# Shaping a minibinder against a ferritin-like protein

Our target is a ferritin-like domain-containing protein from Nitrospirota, possibly just one domain of it: MPELNAVQGLLQGLLIEERQLSSAYTAYLPLLHPPVLREKIRGWVGEGWKHIEALEKEIEKRGAVAGRSAAPAPTDPASDETHDLLDFFFQKEERLYYSYQEALKRTEAEDLRSLLFRHLEEQKGHIAGIQNLYAEFLYY

Our starting binder has 82 residues: MSEEDRRTADEVVRILLEKYRSKGLEDATVRYNPNLDILIIITKKEGKERLAPMNRVNLREALEILRKGGSLKDLAERNRRR

This is the structural model for those sequences.
Amino acid sequence: MPELNAVQGLLQGLLIEERQLSSAYTAYLPLLHPPVLREKIRGWVGEGWKHIEALEKEIEKRGAVAGRSAAPAPTDPASDETHDLLDFFFQKEERLYYSYQEALKRTEAEDLRSLLFRHLEEQKGHIAGIQNLYAEFLYY
Amino acid sequence: MSEEDRRTADEVVRILLEKYRSKGLEDATVRYNPNLDILIIITKKEGKERLAPMNRVNLREALEILRKGGSLKDLAERNRRR
């Protein structure tokens, strides 16, 4: 049963990070310029909602209450300038990718490993997408 | 990360500092993220840090453009045309 208790902690941590990223996108995506940047990112917000739902279900399957702790106050970007907003999103995406990678290393159940891997690969895709936005619009 | 990639990133940073220090660039460094195998150039200007994550192609093209006296904006414009 130690693996089950450790898995609960990993899933709750991932859920917190997914919610923080979703909140960051919701709060700041409308401020990105030009509008084409918003369009490129908006699909990832939808993927984030699906990740949140899936994590909640996995936590509940294992007999716990998903994410009832008060969300910490969101951290803020350095400014509302588009470069600073993308830096903010990029750093949160990096952190979340690392957290999925660590969770995957510590998870043995194959159904859960499959879910974590799908989420990991989607977060990697978000990071590649943000790199393309830097490359197309924001290099120094 | 390969030693060649490190040298390329270091040279990009050196040129950026040389070219832009008189225009307010205070510092430039490189961070490597081994989990994603990406290089991130971090610049500091007016007390504010900013990121420029680069894949290997963009990194090499950045060095090429900078050595010819161009800017990373020239690279961004090239990338938009692809």

The site is largely helical. On the target, Glu81, Asp84, Asp87 and Glu94 offer negative charge, Phe90 and Tyr134 offer aromatic surface, and the chain ends in Tyr139 and Tyr140. The binder meets this with three strands, while its helices gather around the target's tail.

Nothing here is measured: every structure and every effect on binding is a model's prediction. We compare each mutant with the incumbent, the best design up to that point.

## L51M

For the L51M mutant, predicted affinity stays about level with the incumbent, our starting design. On binder strand 3, Leu51 rests against the target's Asp87, Phe90 and Gln91, and its backbone hydrogen-bonds to His83 and Asp87. Methionine keeps all of this, so another sizeable, greasy side chain seems acceptable. We keep leucine.

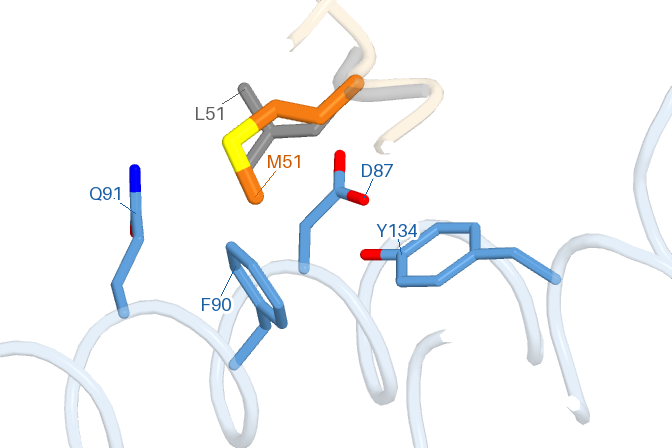
L51M beside target Asp87, Phe90, Gln91 and Tyr134, with the old side chain gray, the new one orange and target residues blue. These views use one predicted model apiece and draw its polar contacts as dashes; the discussion ignores those that don't recur across predictions.

## L25K and N58V

In the model, L25K with N58V strongly disfavors complex formation. The binder's loop residue Leu25 only grazes target Tyr140, and lysine finds no lasting partner. On binder helix 2, Asn58 lies against target Tyr139, whereas valine meets Ala135 instead. Leaving that tyrosine may be costly, but we cannot separate the substitutions, and we drop both.

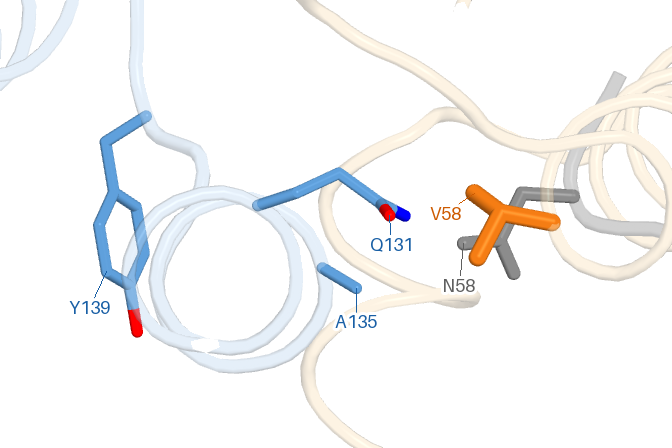
N58V with target Gln131, Ala135 and Tyr139.

## E49D and A76Y

The binder with E49D and A76Y is predicted to underperform the incumbent by a wide margin. Glu49, on strand 3, just brushes target Asp87; Ala76, on helix 3, sits lightly beside the target's Ala135, Glu136, Phe137 and Tyr139. The mutant cannot be placed reliably. Tyrosine may be too bulky there, though either substitution could be responsible.

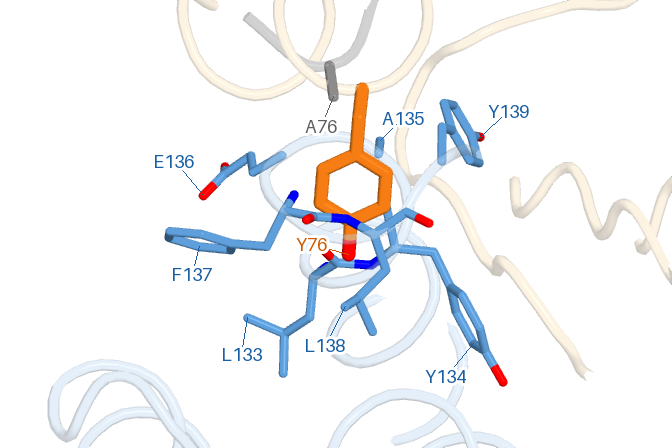
A76Y, overlaid on the earlier design's pose, with target Leu133 through Tyr139.

## L51A

Now L51A, and the predicted call is a sharp reduction in binding. The model no longer settles on a bound arrangement. Alanine could still offer strand 3's backbone hydrogen bonds, but lacks leucine's reach toward target Phe90 and Gln91. Since methionine is tolerated, we infer that this position needs nonpolar bulk.

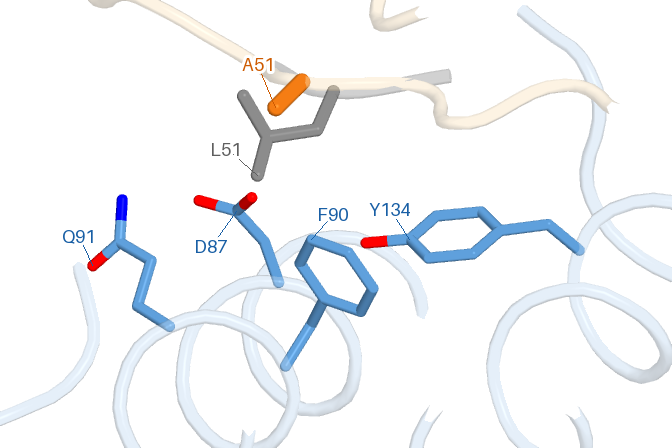
L51A with target Asp87, Phe90, Gln91 and Tyr134.

## R80P

For R80P, computed affinity falls. Arg80, on binder helix 3, hydrogen-bonds to the backbone of target Glu136 and lies along Glu136 and Phe137. Proline holds neither, and the binder's neighboring Asn79 lets go of target Ala135. Proline has no hydrogen-bond donor and may also distort the helix, so arginine stays.

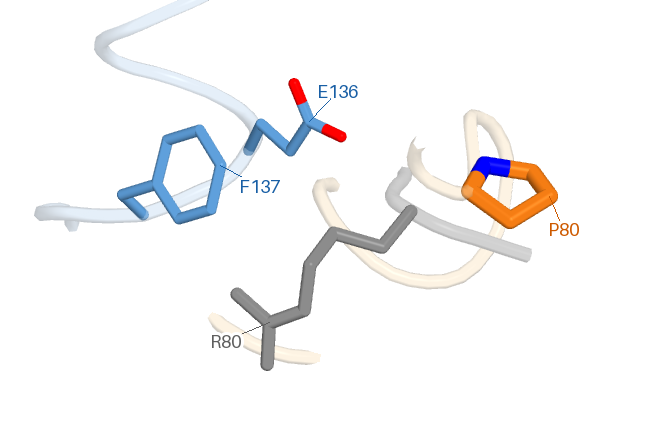
R80P with target Glu136 and Phe137.

## Y20I

Relative to the incumbent, Y20I is expected to disfavor the complex heavily. Tyr20, on binder helix 1, leans on target Tyr140; with isoleucine, the binding mode becomes uncertain. Hydrophobicity alone seems insufficient, and tyrosine's ring or hydroxyl may be needed to hold the target's tail.

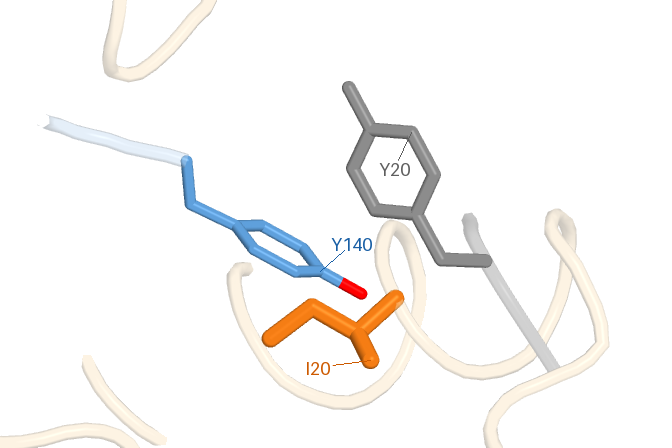
Y20I, overlaid on the earlier design's pose, with target Tyr140.

## K73R

The binder with K73R roughly matches the incumbent in predicted binding. On helix 3, lysine and arginine both touch target Tyr140 and make a backbone-to-backbone hydrogen bond with it. Exchanging one long, positive side chain for another apparently changes little, and we do not adopt it.

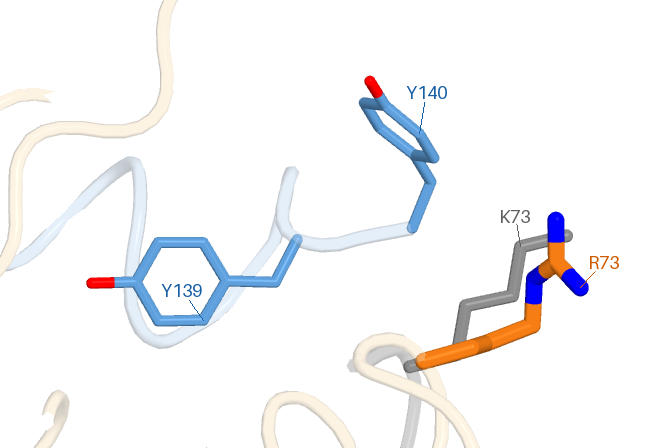
K73R with target Tyr139 and Tyr140.

## I38L

With I38L, the prediction is enhanced binding. Ile38, on binder strand 2, contacts target Phe90. Leucine keeps that contact and also reaches Gln131, while the binder's Asn35 gains a hydrogen bond to target Gln101. Moving the branch one carbon farther out plausibly fits the space between the target's helices better. This mutant becomes the incumbent.

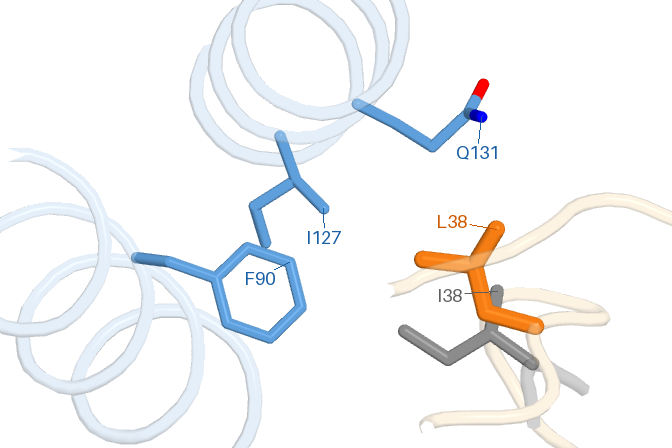
I38L with target Phe90, Ile127 and Gln131.

## L51I and L72M

For L51I with L72M, modelled affinity drops below the new incumbent's. On strand 3, Ile51 keeps the backbone hydrogen bonds but loses target Gln91. On helix 3, Leu72 touches both terminal tyrosines of the target, while methionine retains only Tyr140, with binder Ala76 picking up Tyr139. Either poorer fit could account for the decline; we keep both leucines.

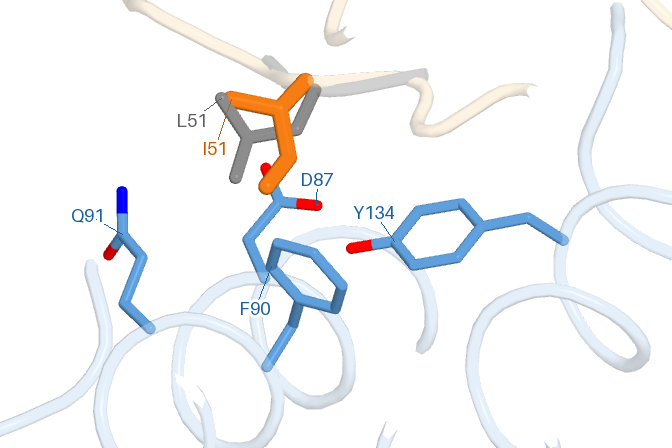
L51I with target Asp87, Phe90, Gln91 and Tyr134.

## K73A

K73A seems, in the model, to favor complex formation. In the current incumbent, Lys73 on helix 3 only skims target Tyr139 and Tyr140. Alanine settles against Tyr140, binder Thr43 gains a hydrogen bond to that tyrosine, and binder Ala76 meets target Glu136. A small, helix-friendly residue may let the helix sit more snugly. We carry K73A forward alongside I38L.

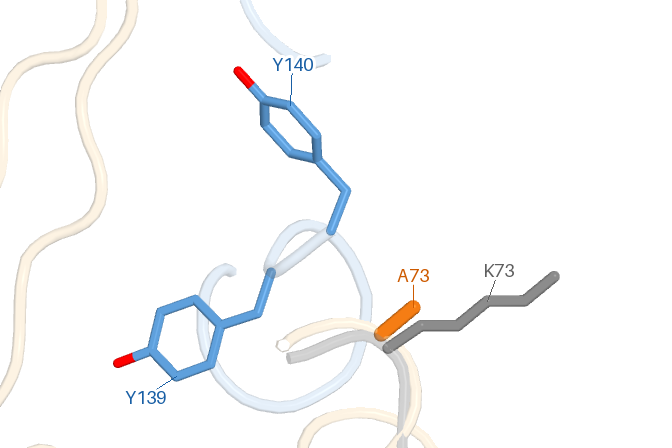
K73A with target Tyr139 and Tyr140.

## R80N

The binder with R80N is predicted to fall far short of the incumbent. Asparagine loses arginine's hydrogen bond to the target's Glu136 backbone and hardly reaches Glu136 or Phe137. Along helix 3, Ala76 and Asn79 also lose contacts. Together with the proline result, this suggests that arginine's long reach secures the end of the helix; polarity alone is not enough.

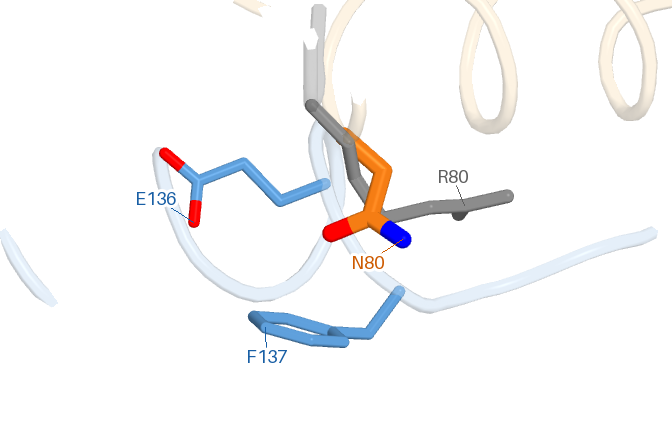
R80N with target Glu136 and Phe137.

## A52L and M54F

Next come A52L and M54F, where the predicted call is stronger binding. Both positions lie on binder strand 3, against target Tyr139. Leu52 extends to Tyr140 as well, Phe54 puts a ring beside Tyr139, and binder Tyr20 regains contact with Tyr140. The binder gives up hydrogen bonds from Thr43 and Asn58 to those tyrosines, so fuller nonpolar packing may outweigh them. We cannot credit either substitution alone, and both join the incumbent.

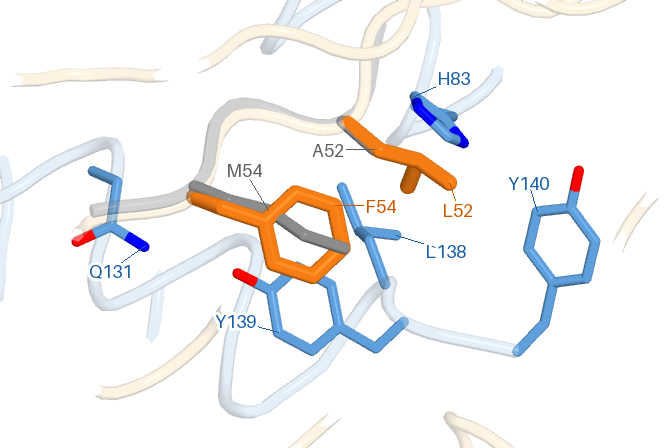
A52L and M54F with target His83, Gln131, Leu138, Tyr139 and Tyr140.

## S71Q

For S71Q, expected affinity holds about steady. Serine and glutamine at this binder loop position are both at the fringe of target Tyr140. Binder Leu52 slips off Tyr139 without evident cost. The longer polar side chain finds no new partner, and serine remains.

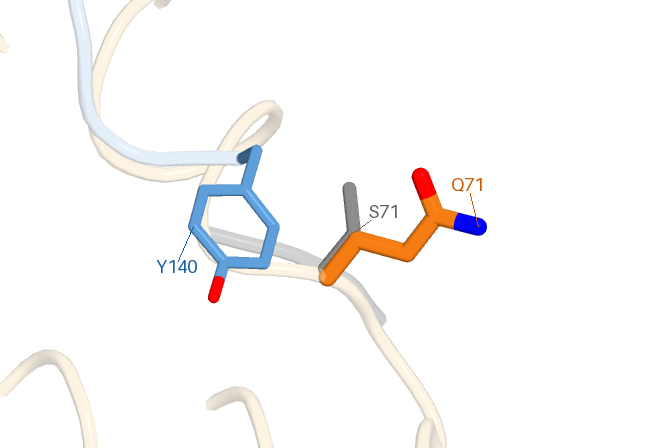
S71Q with target Tyr140.

## N35H

In the prediction, N35H leaves complex formation essentially unaffected. Asn35, in a binder loop, touches target Tyr97 and hydrogen-bonds to Gln101. Histidine preserves the bond but lies against Tyr98 and Gln101 instead. This looks like an even trade, so we keep asparagine.

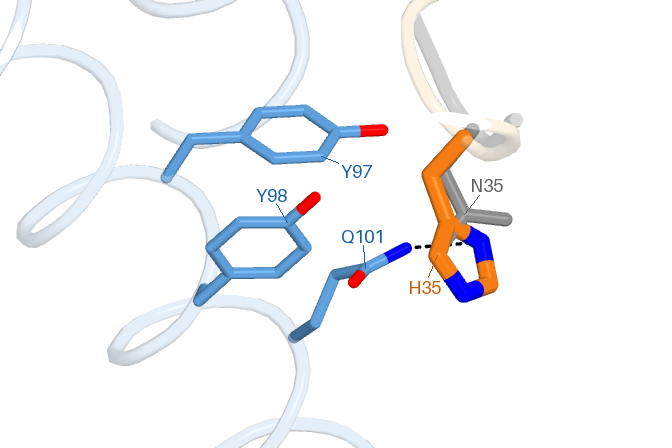
N35H with target Tyr97, Tyr98 and Gln101.

## P53M and A76M

The binder with P53M and A76M trails far behind the incumbent in computed binding. On strand 3, Pro53 nestles against target Phe90 and Tyr134, with backbone hydrogen bonds to Gln131 and Tyr139. Methionine adds Ile130 but loses the bond to Gln131. On helix 3, Met76 trades target Glu136 for Phe137, Leu138 and Tyr139, and elsewhere binder Tyr20 releases Tyr140. The added bulk may disturb the tail's fit, though we cannot say which substitution does the harm.

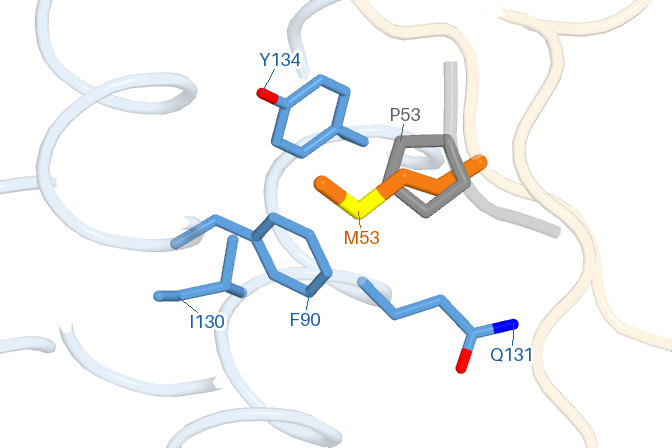
P53M with target Phe90, Ile130, Gln131 and Tyr134.

## S71D

Turning to S71D, the model sees no real change in binding. Aspartate, like serine, makes only glancing contact with target Tyr140. With glutamine also neutral, this binder loop position appears to contribute little, and the incumbent stands.

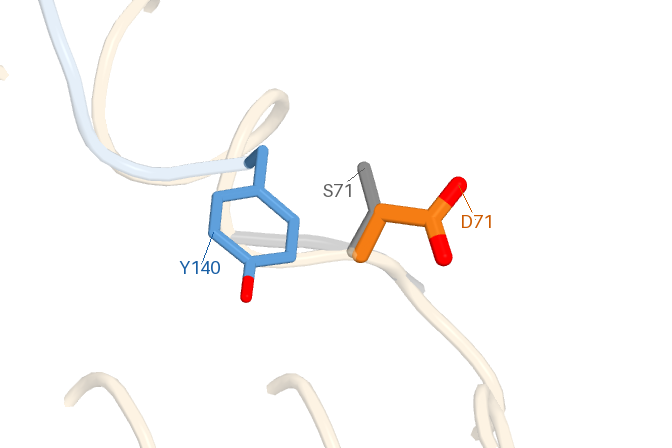
S71D with target Tyr140.

## R50L and A73I

For R50L with A73I, predicted affinity falls steeply. Arg50, on binder strand 3, forms salt bridges with target Glu81 and Asp84 and lies against His83; Ala73, on helix 3, touches Tyr140. The mutant has no dependable docked position. Leucine cannot pair with those acids, and branched isoleucine may fit poorly beside the tail, but the two effects are entangled.

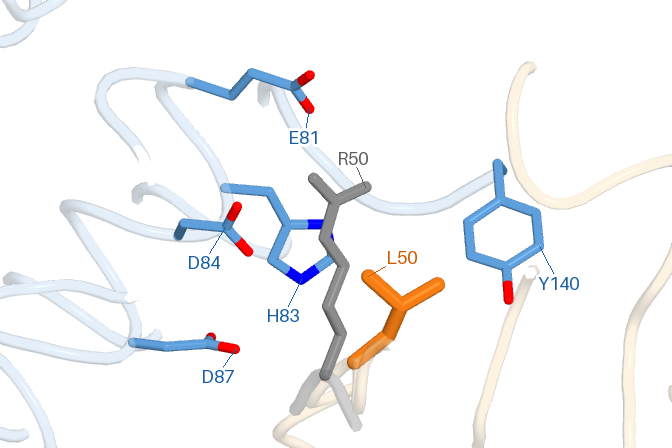
R50L, overlaid on the earlier design's pose, with target Glu81, His83, Asp84, Asp87 and Tyr140.

## L72N

Relative to the incumbent, L72N is modelled as strongly disfavoring the complex. Like leucine, asparagine on helix 3 touches target Tyr139 and Tyr140, and it even hydrogen-bonds to the Tyr140 backbone. However, binder Tyr20 loses its own bond to that backbone, and Ala73 and Ala76 lose their contacts. A polar group seems to unsettle this largely nonpolar cradle.

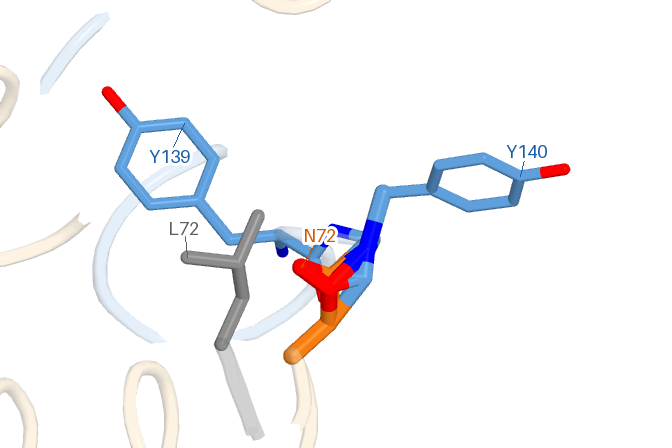
L72N with target Tyr139 and Tyr140.

## I40A

The binder with I40A is expected to bind far more weakly than the incumbent. Ile40, on strand 2, helps cover target Phe90, and with alanine the model cannot place the binder with confidence. Shortening the side chain probably leaves a gap over that ring. We retain isoleucine.

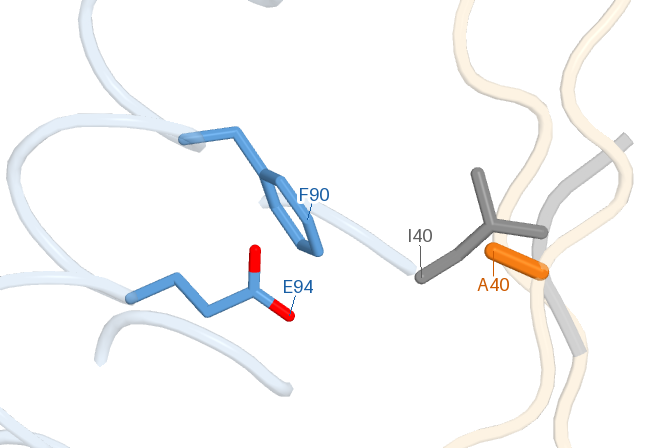
I40A with target Phe90 and Glu94.

## What this target wants

Our best design carries I38L, A52L, M54F and K73A: MSEEDRRTADEVVRILLEKYRSKGLEDATVRYNPNLDLLIIITKKEGKERLLPFNRVNLREALEILRKGGSLADLAERNRRR

Its modelled interface is confident, and it is predicted to bind far better than the starting design.

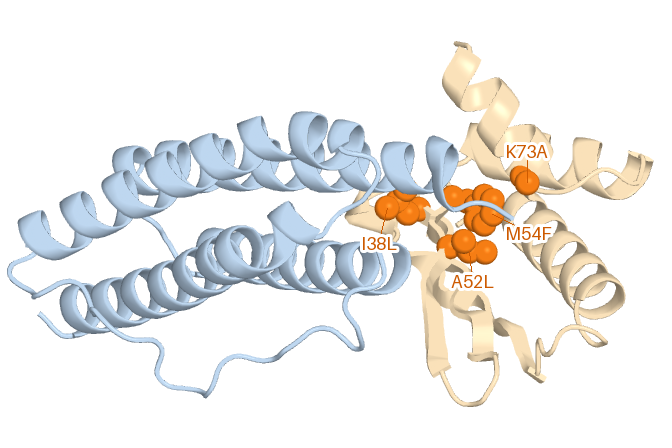
The final complex, with the target pale blue, the binder pale orange and side chains that differ from the start as orange spheres.

The predictions favor thorough nonpolar cover of two aromatic patches. Over target Phe90, they favor binder Leu38, Ile40 and leucine or methionine at 51, with Pro53 alongside. Around target Tyr139 and Tyr140, they favor binder Tyr20, Leu72, a small Ala73, and the pair Leu52 and Phe54.

Polar contacts frame these patches. Binder Arg80 appears to need its length to reach target Glu136 and Phe137. Binder Arg31 pairs with target Glu94, Lys48 with Asp84, and Arg50 with Glu81 and Asp84; keeping them positive is sensible, although none is tested alone. Binder position 71 tolerates the polar residues tried, and 35 accepts histidine.

The predictions argue against shrinking binder positions 40 or 51 to alanine, putting isoleucine at 20, shortening Arg80 or making 72 polar. Bulk at 76 is suspect too, though we see it only in double mutants. Above all, they favor side chains that fit around the target's aromatic rings without displacing their neighbors.